Researcher: The starting design is a nanobody against a bacterial four helix bundle protein.

Target sequence: MQDFRNLEVWKLAHQFTLIVYEVTKVFPGDERFGLVSQLRRASCSIGSNLAEGCGRGSDADFARFVQMSQGSASEVDYQLLLSRDLGFLPDEEYQTITEKLGSTRRMLNALLSRLRKS

Starting nanobody: QVQLVESGGGLVQAGGSLRLSCAASGSTLGLNSMGWYRQAPGKQRELVAAIYGGRIMLYGDFVKGRFTISRGNAKNTVYLQMNSLSVEDTAVYYCAASTEERRGGGYAYWGQGTQVTVSS

This is the structural model for those sequences.
Amino acid sequence: MQDFRNLEVWKLAHQFTLIVYEVTKVFPGDERFGLVSQLRRASCSIGSNLAEGCGRGSDADFARFVQMSQGSASEVDYQLLLSRDLGFLPDEEYQTITEKLGSTRRMLNALLSRLRKS
Amino acid sequence: QVQLVESGGGLVQAGGSLRLSCAASGSTLGLNSMGWYRQAPGKQRELVAAIYGGRIMLYGDFVKGRFTISRGNAKNTVYLQMNSLSVEDTAVYYCAASTEERRGGGYAYWGQGTQVTVSS
């Protein structure tokens, strides 16, 4: 079993999640149990699925959890777009945050490809 | 309610360094984040760096490790150390800040900006 803390993609996902928690602090209070909760949950799931995959005993099991992280990243991508379009997230922050998500997604893709070849 | 004053801009040769400062005054209780944005002529304003909760930093991809945002001891001042400057960094640099109070998104307060000019 591999320690998830040693995965570079997990480090990116973790830092991304911390950013999501901070930027959602200024979202309207009416969204505390709506979009704020959804964004934080989906963002956290990226790292959580990677950690769970590391606890599995095979590359095939690990790959399935990496795919779940990819799914969570896609969910966050939409929720960030929605947050921008509703006026909760300024365009400048949206662009930078989605670049960081993009970097995480590219690393998830690379990890998945590596696991499937082994 | 909160006023932001930038300083430290000016003219610098390519490869050089500048340190920008932004001091917040007024009703600064509950400031959640402070950051730096820039706008060059004919371009859209873009995030340079933001610091949230005093420890979480977000940098624009163009920064590529050349700039560092930090917060002063009193948390009412933020700095931007800018190294390895190039002509593409020429812009007006704006300080912005937000509070933990609920709002309709975005930064609540903006400074007037400080000019940074990088000569070749």
């Amino acid at each position: 079993m591999q320690d998830f803390r040693n995965l570079e993609v997990w480090k990116l996902a973790h830092q991304f999640t911390l950013i999501v928690y901070e930027v959602t602090k200024v979202f309207p209070g009416d969204e505390r149990f709506g979009l704020v909760s959804q964004l934080r949950r989906a963002s956290c799931s990226i790292g959580s699925n990677l950690a769970e995959g590391c606890g599995r005993g095979s590359d095939a099991d690990f790959a399935r959890f990496v795919q779940m992280s990819q799914g969570s990243a896609s969910e966050v991508d939409y929720q960030l777009l929605l947050s921008r379009d509703l006026g909760f997230l300024p365009d400048e922050e949206y662009q930078t945050i989605t670049e960081k998500l993009g970097s995480t997604r590219r690393m998830l893709n690379a990890l998945l490809s590596r696991l499937r070849k082994s | 309610q909160v006023q932001l004053v930038e300083s430290g801009g000016g003219l610098v040769q390519a490869g050089g360094s500048l340190r920008l400062s932004c001091a917040a005054s007024g009703s600064t209780l509950g400031l959640n984040s402070m950051g730096w944005y820039r706008q060059a002529p004919g371009k859209q304003r873009e995030l340079v760096a933001a610091i949230y909760g005093g420890r979480i930093m977000l940098y624009g991809d163009f920064v590529k490790g050349r700039f560092t945002i930090s917060r002063g001891n009193a948390k009412n001042t933020v700095y931007l150390q800018m190294n390895s400057l190039s002509v593409e960094d020429t812009a007006v640099y704006y300080c912005a800040a937000s509070t933990e109070e609920r709002r309709g998104g975005g930064y609540a307060y903006w400074g007037q900006g400080t000019q940074v000019t990088v000569s070749s």

How does it sit?

Modeller: All structures and binding effects here are computed, not measured. Numbering runs sequentially along each chain, without an antibody scheme.

The nanobody lies against a mostly helical surface. In its CDR2 loop, Tyr52 rests on target Glu22 and Val23, Ile56 on target Leu18, Ile19 and Glu22, and Leu58 on target Thr96, Ile97 and Lys100. Binder Tyr37, Tyr52 and Tyr107 hydrogen-bond to target Glu93. Framework Tyr37 and Leu47 meet target Glu92, which forms a salt bridge with binder Arg45. Binder Asp61 pairs with target Lys100 but lies near the like-charged target Glu99.

Researcher: What does histidine in place of Asn32 do in CDR1?

Modeller: Asn32 only grazes target Glu22, Lys25 and Val26. The modelled interface improves. His32 hydrogen-bonds to the Glu22 backbone and lies against the other two residues. Its ring probably fills this patch better, although binder Tyr37 and Tyr107 lose their bonds to target Glu93. This variant becomes the parent, the base for further mutations.

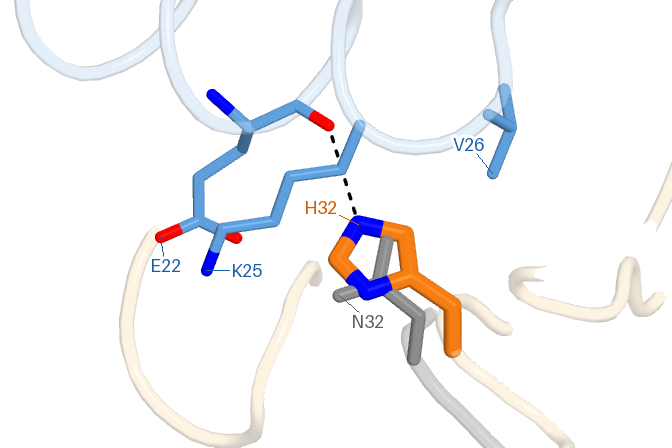
Histidine (orange) in place of Asn32 (gray), with target Glu22, Lys25 and Val26 in blue. Throughout, dashed lines are the polar contacts of just the one model drawn; some don't hold up in repeat predictions, and the text doesn't count them.

Researcher: And threonine in place of Arg102, in CDR3?

Modeller: Arg102 brushes target Val26, Phe88 and Pro90. The mutation is expected to reduce affinity. Threonine keeps only the faint Val26 contact, so the longer reach may help. Arg102 stays.

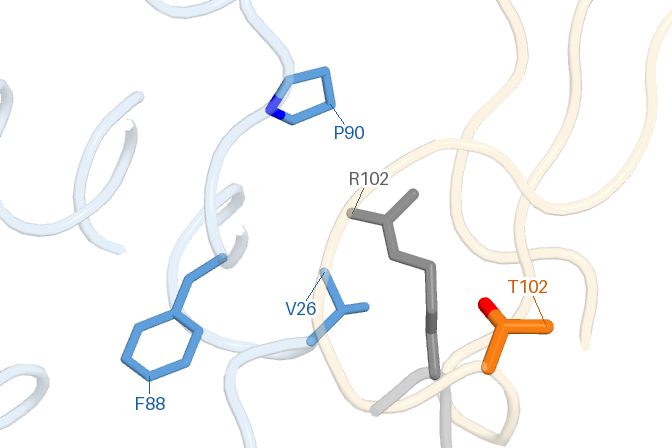
Threonine in place of Arg102, with target Val26, Phe88 and Pro90.

Researcher: What about leucine in place of Tyr52, glutamine in place of Gly53 and proline in place of Leu58?

Modeller: Tyr52 and Leu58 make their starting contacts, while Gly53 skims target Glu22. This variant is expected to be a far weaker binder and is dropped. It has no reliable pose. Lost packing or a proline-distorted backbone could be responsible, but the effects cannot be separated.

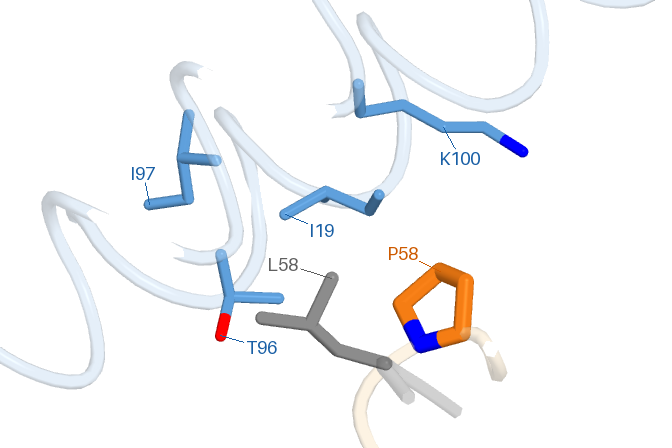
Proline in place of Leu58, with target Ile19, Thr96, Ile97 and Lys100.

Researcher: Glutamine in place of His32, with histidine in place of Tyr59?

Modeller: His32 holds target Glu22, Lys25 and Val26, and Tyr59 makes a backbone hydrogen bond to target Lys100. The pair is predicted to impair binding severely, so the parent stands. No convincing placement emerges, and either mutation could be the cause.

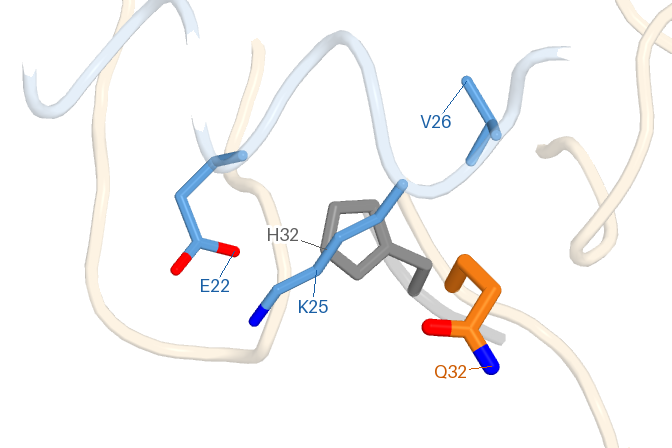
Glutamine in place of His32, with target Glu22, Lys25 and Val26.

Researcher: How do proline in place of Tyr52 and threonine in place of Gly106 fare?

Modeller: Tyr52 engages target Glu22, Val23 and Glu93, and Gly106 lightly touches target Gly87 and Pro90. The modelled interface deteriorates sharply, and neither is kept. The pose is uncertain. Proline removes the aromatic ring, and both mutations may restrict loop shape.

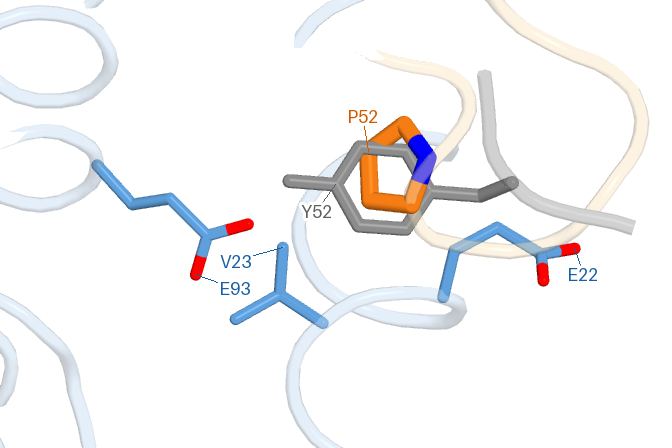
Proline in place of Tyr52, laid onto the parent's pose, with target Glu22, Val23 and Glu93.

Researcher: Asparagine in place of Arg103, plus leucine in place of Gly104?

Modeller: The old residues graze target Gly29 and Pro28, respectively. The variant is expected to be a weaker binder and is set aside. Neither new residue holds a contact, and such faint losses explain little.

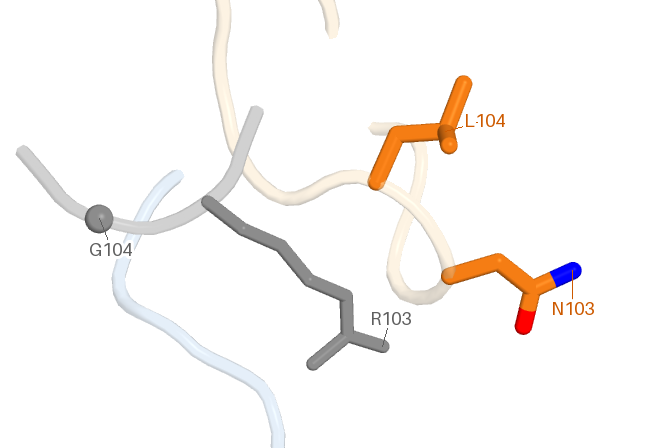
Asparagine in place of Arg103 and leucine in place of Gly104, with the parent laid onto the new pose.

Researcher: What follows from leucine in place of His32 and lysine in place of Arg103?

Modeller: His32 bonds to the target's Glu22 backbone and covers Lys25 and Val26, while Arg103 just reaches target Gly29. These mutations are expected to reduce affinity greatly, leaving the parent unchanged. There is no dependable pose. Leucine cannot supply histidine's hydrogen bond, a plausible cause, though not an isolated one.

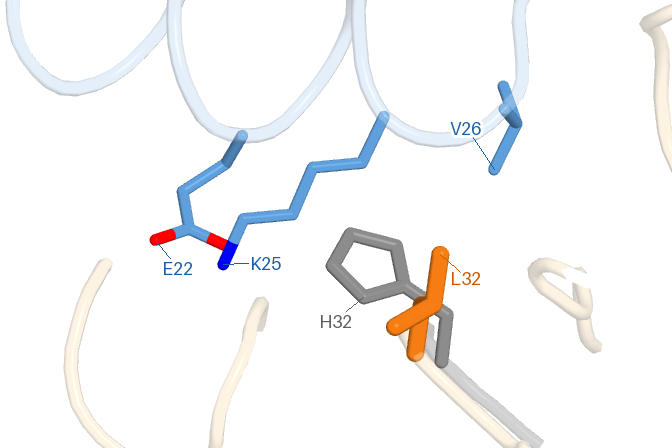
Leucine in place of His32, with target Glu22, Lys25 and Val26.

Researcher: And phenylalanine in place of Tyr59 alone?

Modeller: Tyr59 has its backbone bond to target Lys100. The mutation is predicted to impair binding, and the pose becomes uncertain. Tyrosine stays. Its hydroxyl seems to matter, although a backbone contact does not explain why.

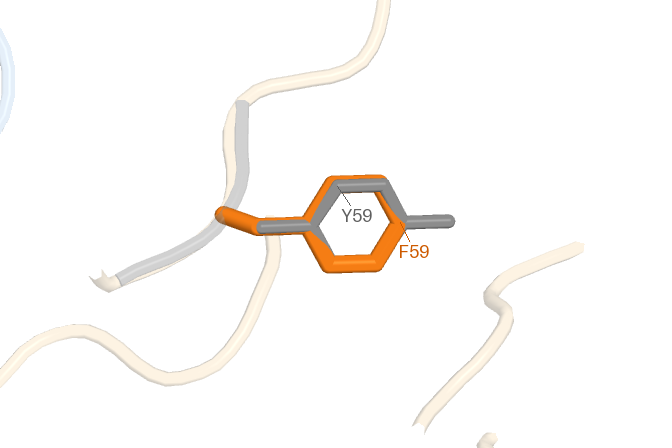
Phenylalanine in place of Tyr59, with no target residue near enough to draw.

Researcher: What about serine in place of both Gly53 and Gly54, with threonine in place of Ser98?

Modeller: Gly53 skims target Glu22, Ser98 skims target Val26, and Gly54 has no stable contact. The modelled interface improves greatly, making this the new parent. None of the new residues touches the target consistently, so contacts do not explain the gain. Replacing flexible glycines may steady CDR2, but no single mutation can take the credit.

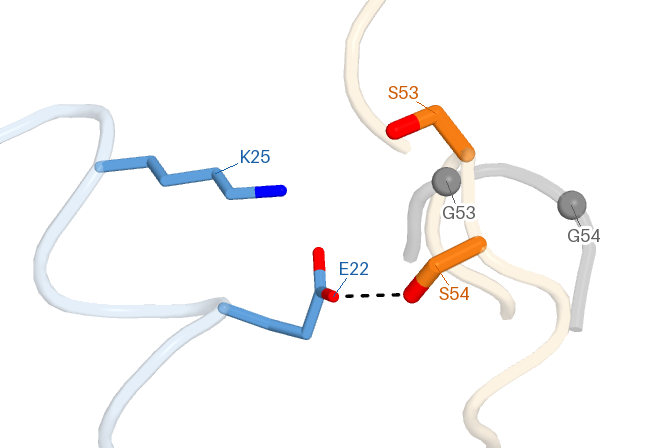
Serine in place of Gly53 and Gly54, with target Glu22 and Lys25.

Researcher: Tryptophan in place of Arg102, with serine in place of Gly104?

Modeller: In this parent, neither old residue has a lasting contact. Predicted binding is essentially unchanged, so the parent is retained. Trp102 spreads over target Val26, Phe27, Pro28 and Phe88, while Ser104 stays unengaged. Extra packing evidently need not bring a net gain.

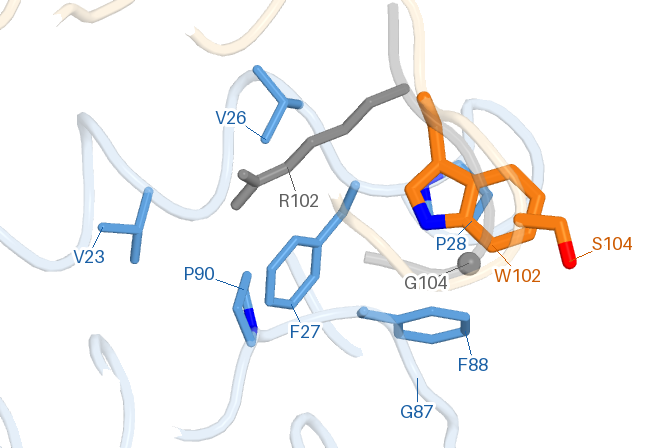
Tryptophan in place of Arg102 and serine in place of Gly104, with target residues including Val26, Phe27, Pro28 and Phe88.

Researcher: Glycine in place of Arg55, and glutamine in place of Tyr107?

Modeller: Neither old residue contacts the target steadily here. The pair is expected to enhance affinity and is carried forward. The replacements make no stable contacts either, and binder Leu58 loses its packing against target Ile97. The benefit may be indirect, perhaps through loop shape.

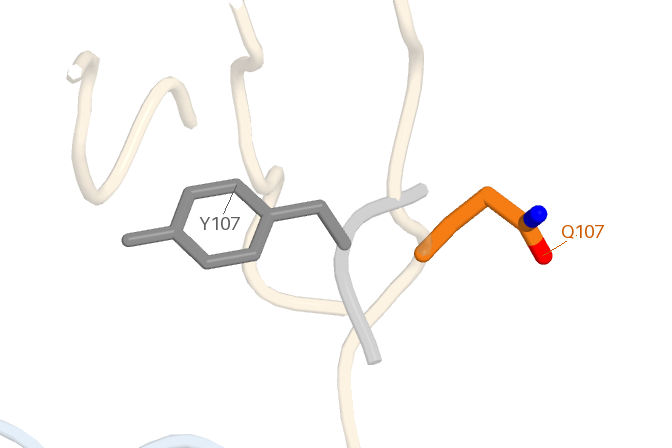
Glutamine in place of Tyr107, with the previous parent laid onto the new pose.

Researcher: How about serine in place of Ile56, tyrosine in place of Arg103 and leucine in place of Gly104?

Modeller: Ile56 rests on target Leu18 and Glu22. Arg103 brushes target Gly29, and Gly104 target Phe27 and Gly29. A much weaker binder is expected, so none is kept. Ser56 only grazes target Ile19 and Glu22, the other two hold no contact, and binder Gly105 loses a backbone bond to target Phe27. Lost hydrophobic packing and a shifted CDR3 may both contribute.

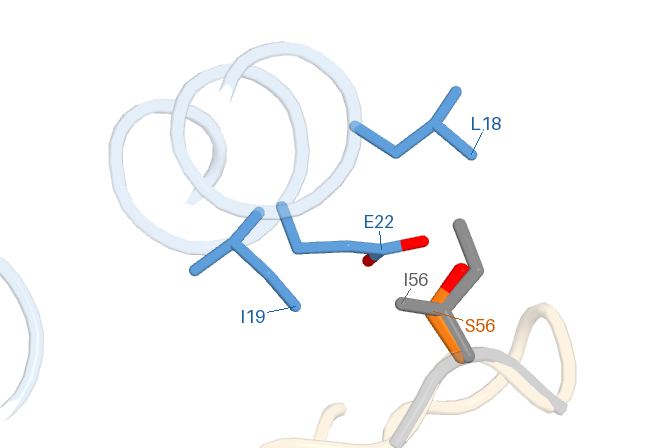
Serine in place of Ile56, with target Leu18, Ile19 and Glu22.

Researcher: Asparagine in place of Tyr52, methionine in place of Ser54 and arginine in place of Tyr59?

Modeller: Tyr52 covers target Glu22 and Val23, Ser54 now hydrogen-bonds to that glutamate, and Tyr59 keeps its backbone bond to target Lys100. The modelled interface deteriorates badly, and the parent stands. No trustworthy pose remains. Losing the rings or the serine hydroxyl could each matter.

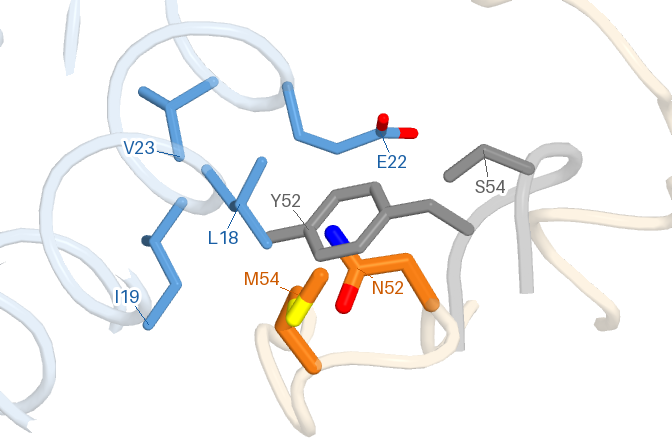
Asparagine in place of Tyr52 and methionine in place of Ser54, with target Leu18, Ile19, Glu22 and Val23.

Researcher: What of isoleucine in place of Ser54, lysine in place of Leu58 and glutamate in place of Tyr59?

Modeller: Ser54 and Tyr59 make those same bonds, and Leu58 lies against target Ile19, Thr96 and Lys100. The combination is predicted to impair binding heavily and is discarded. Its placement is unresolved. A positive charge in leucine's partly nonpolar site beside target Lys100 is one possible cause.

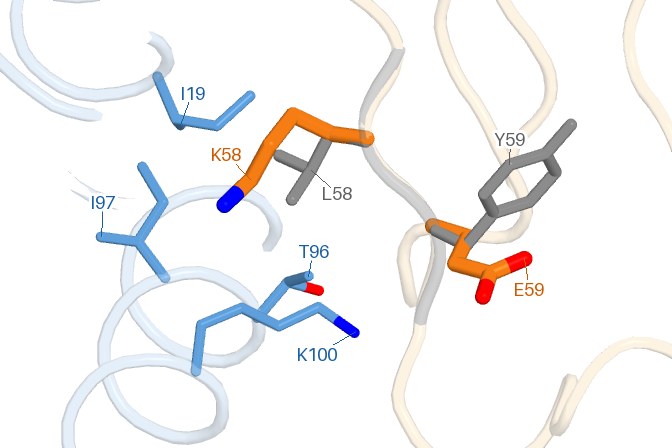
Lysine in place of Leu58 and glutamate in place of Tyr59, laid onto the parent's pose, with target Ile19, Thr96, Ile97 and Lys100.

Researcher: And threonine in place of Tyr52 by itself?

Modeller: Tyr52 sits over target Glu22 and Val23. This mutation is expected to reduce affinity sharply, so tyrosine stays. No reliable pose emerges. A short, branched side chain probably cannot cover the surface that the ring does.

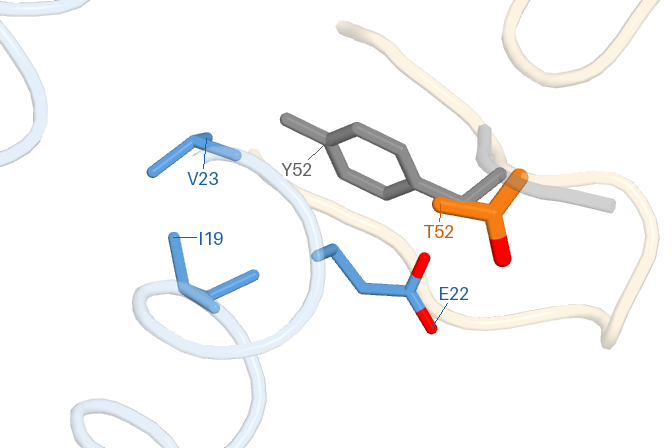
Threonine in place of Tyr52, laid onto the parent's pose, with target Ile19, Glu22 and Val23.

Researcher: Lysine in place of Ser54, with glutamate in place of Gly106?

Modeller: Ser54 bonds to target Glu22, and Gly106 bonds backbone to backbone with target Val26. The variant is expected to be a far weaker binder and is dropped. Lys54 lands near the like-charged target Lys25, Glu106 holds no contact, and binder Gly105 loses its bond to target Phe27. Repulsion and a displaced CDR3 probably outweigh the packing that binder Ile56 and Leu58 regain on target Ile19 and Ile97.

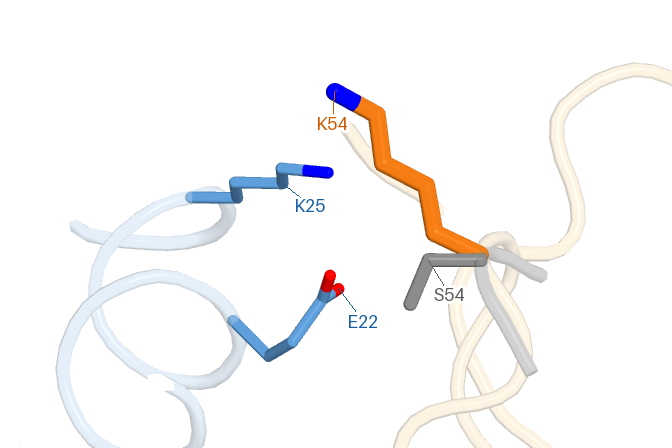
Lysine in place of Ser54, with target Glu22 and Lys25.

Researcher: Tryptophan in place of Tyr52, with phenylalanine in place of Glu100?

Modeller: Tyr52 covers target Glu22 and Val23, and binder Glu100 rests on target Val26. The modelled interface deteriorates greatly, and the parent stays. Both replacements keep those contacts, and Phe100 adds target Lys25. However, binder Tyr37 loses the packing and hydrogen bond it has with target Glu93 in this parent, and Gly105 loses its bond to target Phe27. The bulkier rings may push the binder out of position.

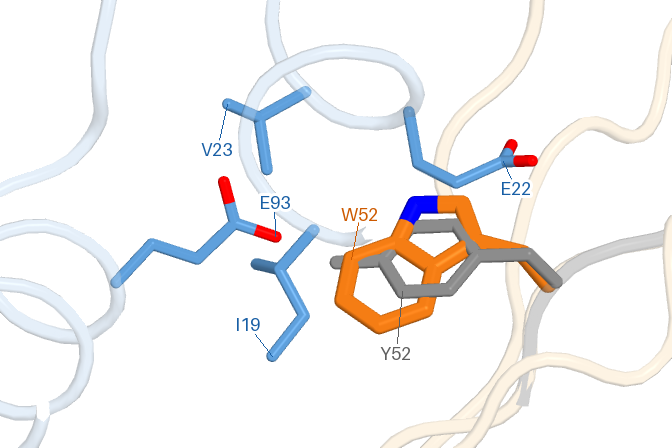
Tryptophan in place of Tyr52, with target Ile19, Glu22, Val23 and Glu93.

Researcher: Which design ranks highest overall?

Modeller: The current parent, carrying His32, Ser53, Ser54, Gly55, Thr98 and Gln107. It is expected to be a far stronger binder than the start, and its interface is predicted with confidence.

Its sequence: QVQLVESGGGLVQAGGSLRLSCAASGSTLGLHSMGWYRQAPGKQRELVAAIYSSGIMLYGDFVKGRFTISRGNAKNTVYLQMNSLSVEDTAVYYCAATTEERRGGGQAYWGQGTQVTVSS

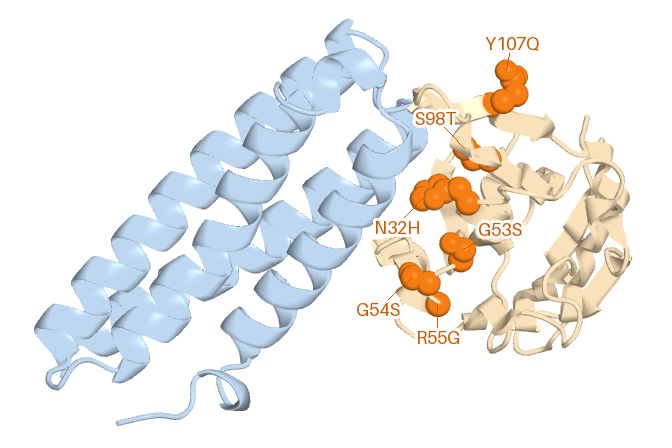
The final complex, with the target pale blue, the binder pale orange and side chains that differ from the start as orange spheres.

Researcher: What does this target want from a binder?

Modeller: Along the target stretch from Leu18 to Val26, the predictions favor a ring that can also hydrogen-bond at binder position 32, tyrosine at 52, a small hydroxyl side chain at 54 and a hydrophobic one at 56. Along target Glu92 to Lys100, they favor keeping binder Leu58 and Tyr59. Framework Tyr37, Arg45, Leu47 and Asp61 add packing, a hydrogen bond and salt bridges there, though no variant tests them. In CDR3, they favor Gly105 and Gly106, whose backbones bond to target Phe27 and Val26.

The predictions disfavor shrinking Tyr52, removing the Tyr59 hydroxyl and putting threonine at 102. Less certainly, because the mutations come in groups, they argue against tryptophan at 52, lysine at 54, proline or lysine at 58, leucine at 104 and larger residues at 106. They favor preserving the overall fit over simply adding contacts, and they can reward mutations that make no steady contact at all.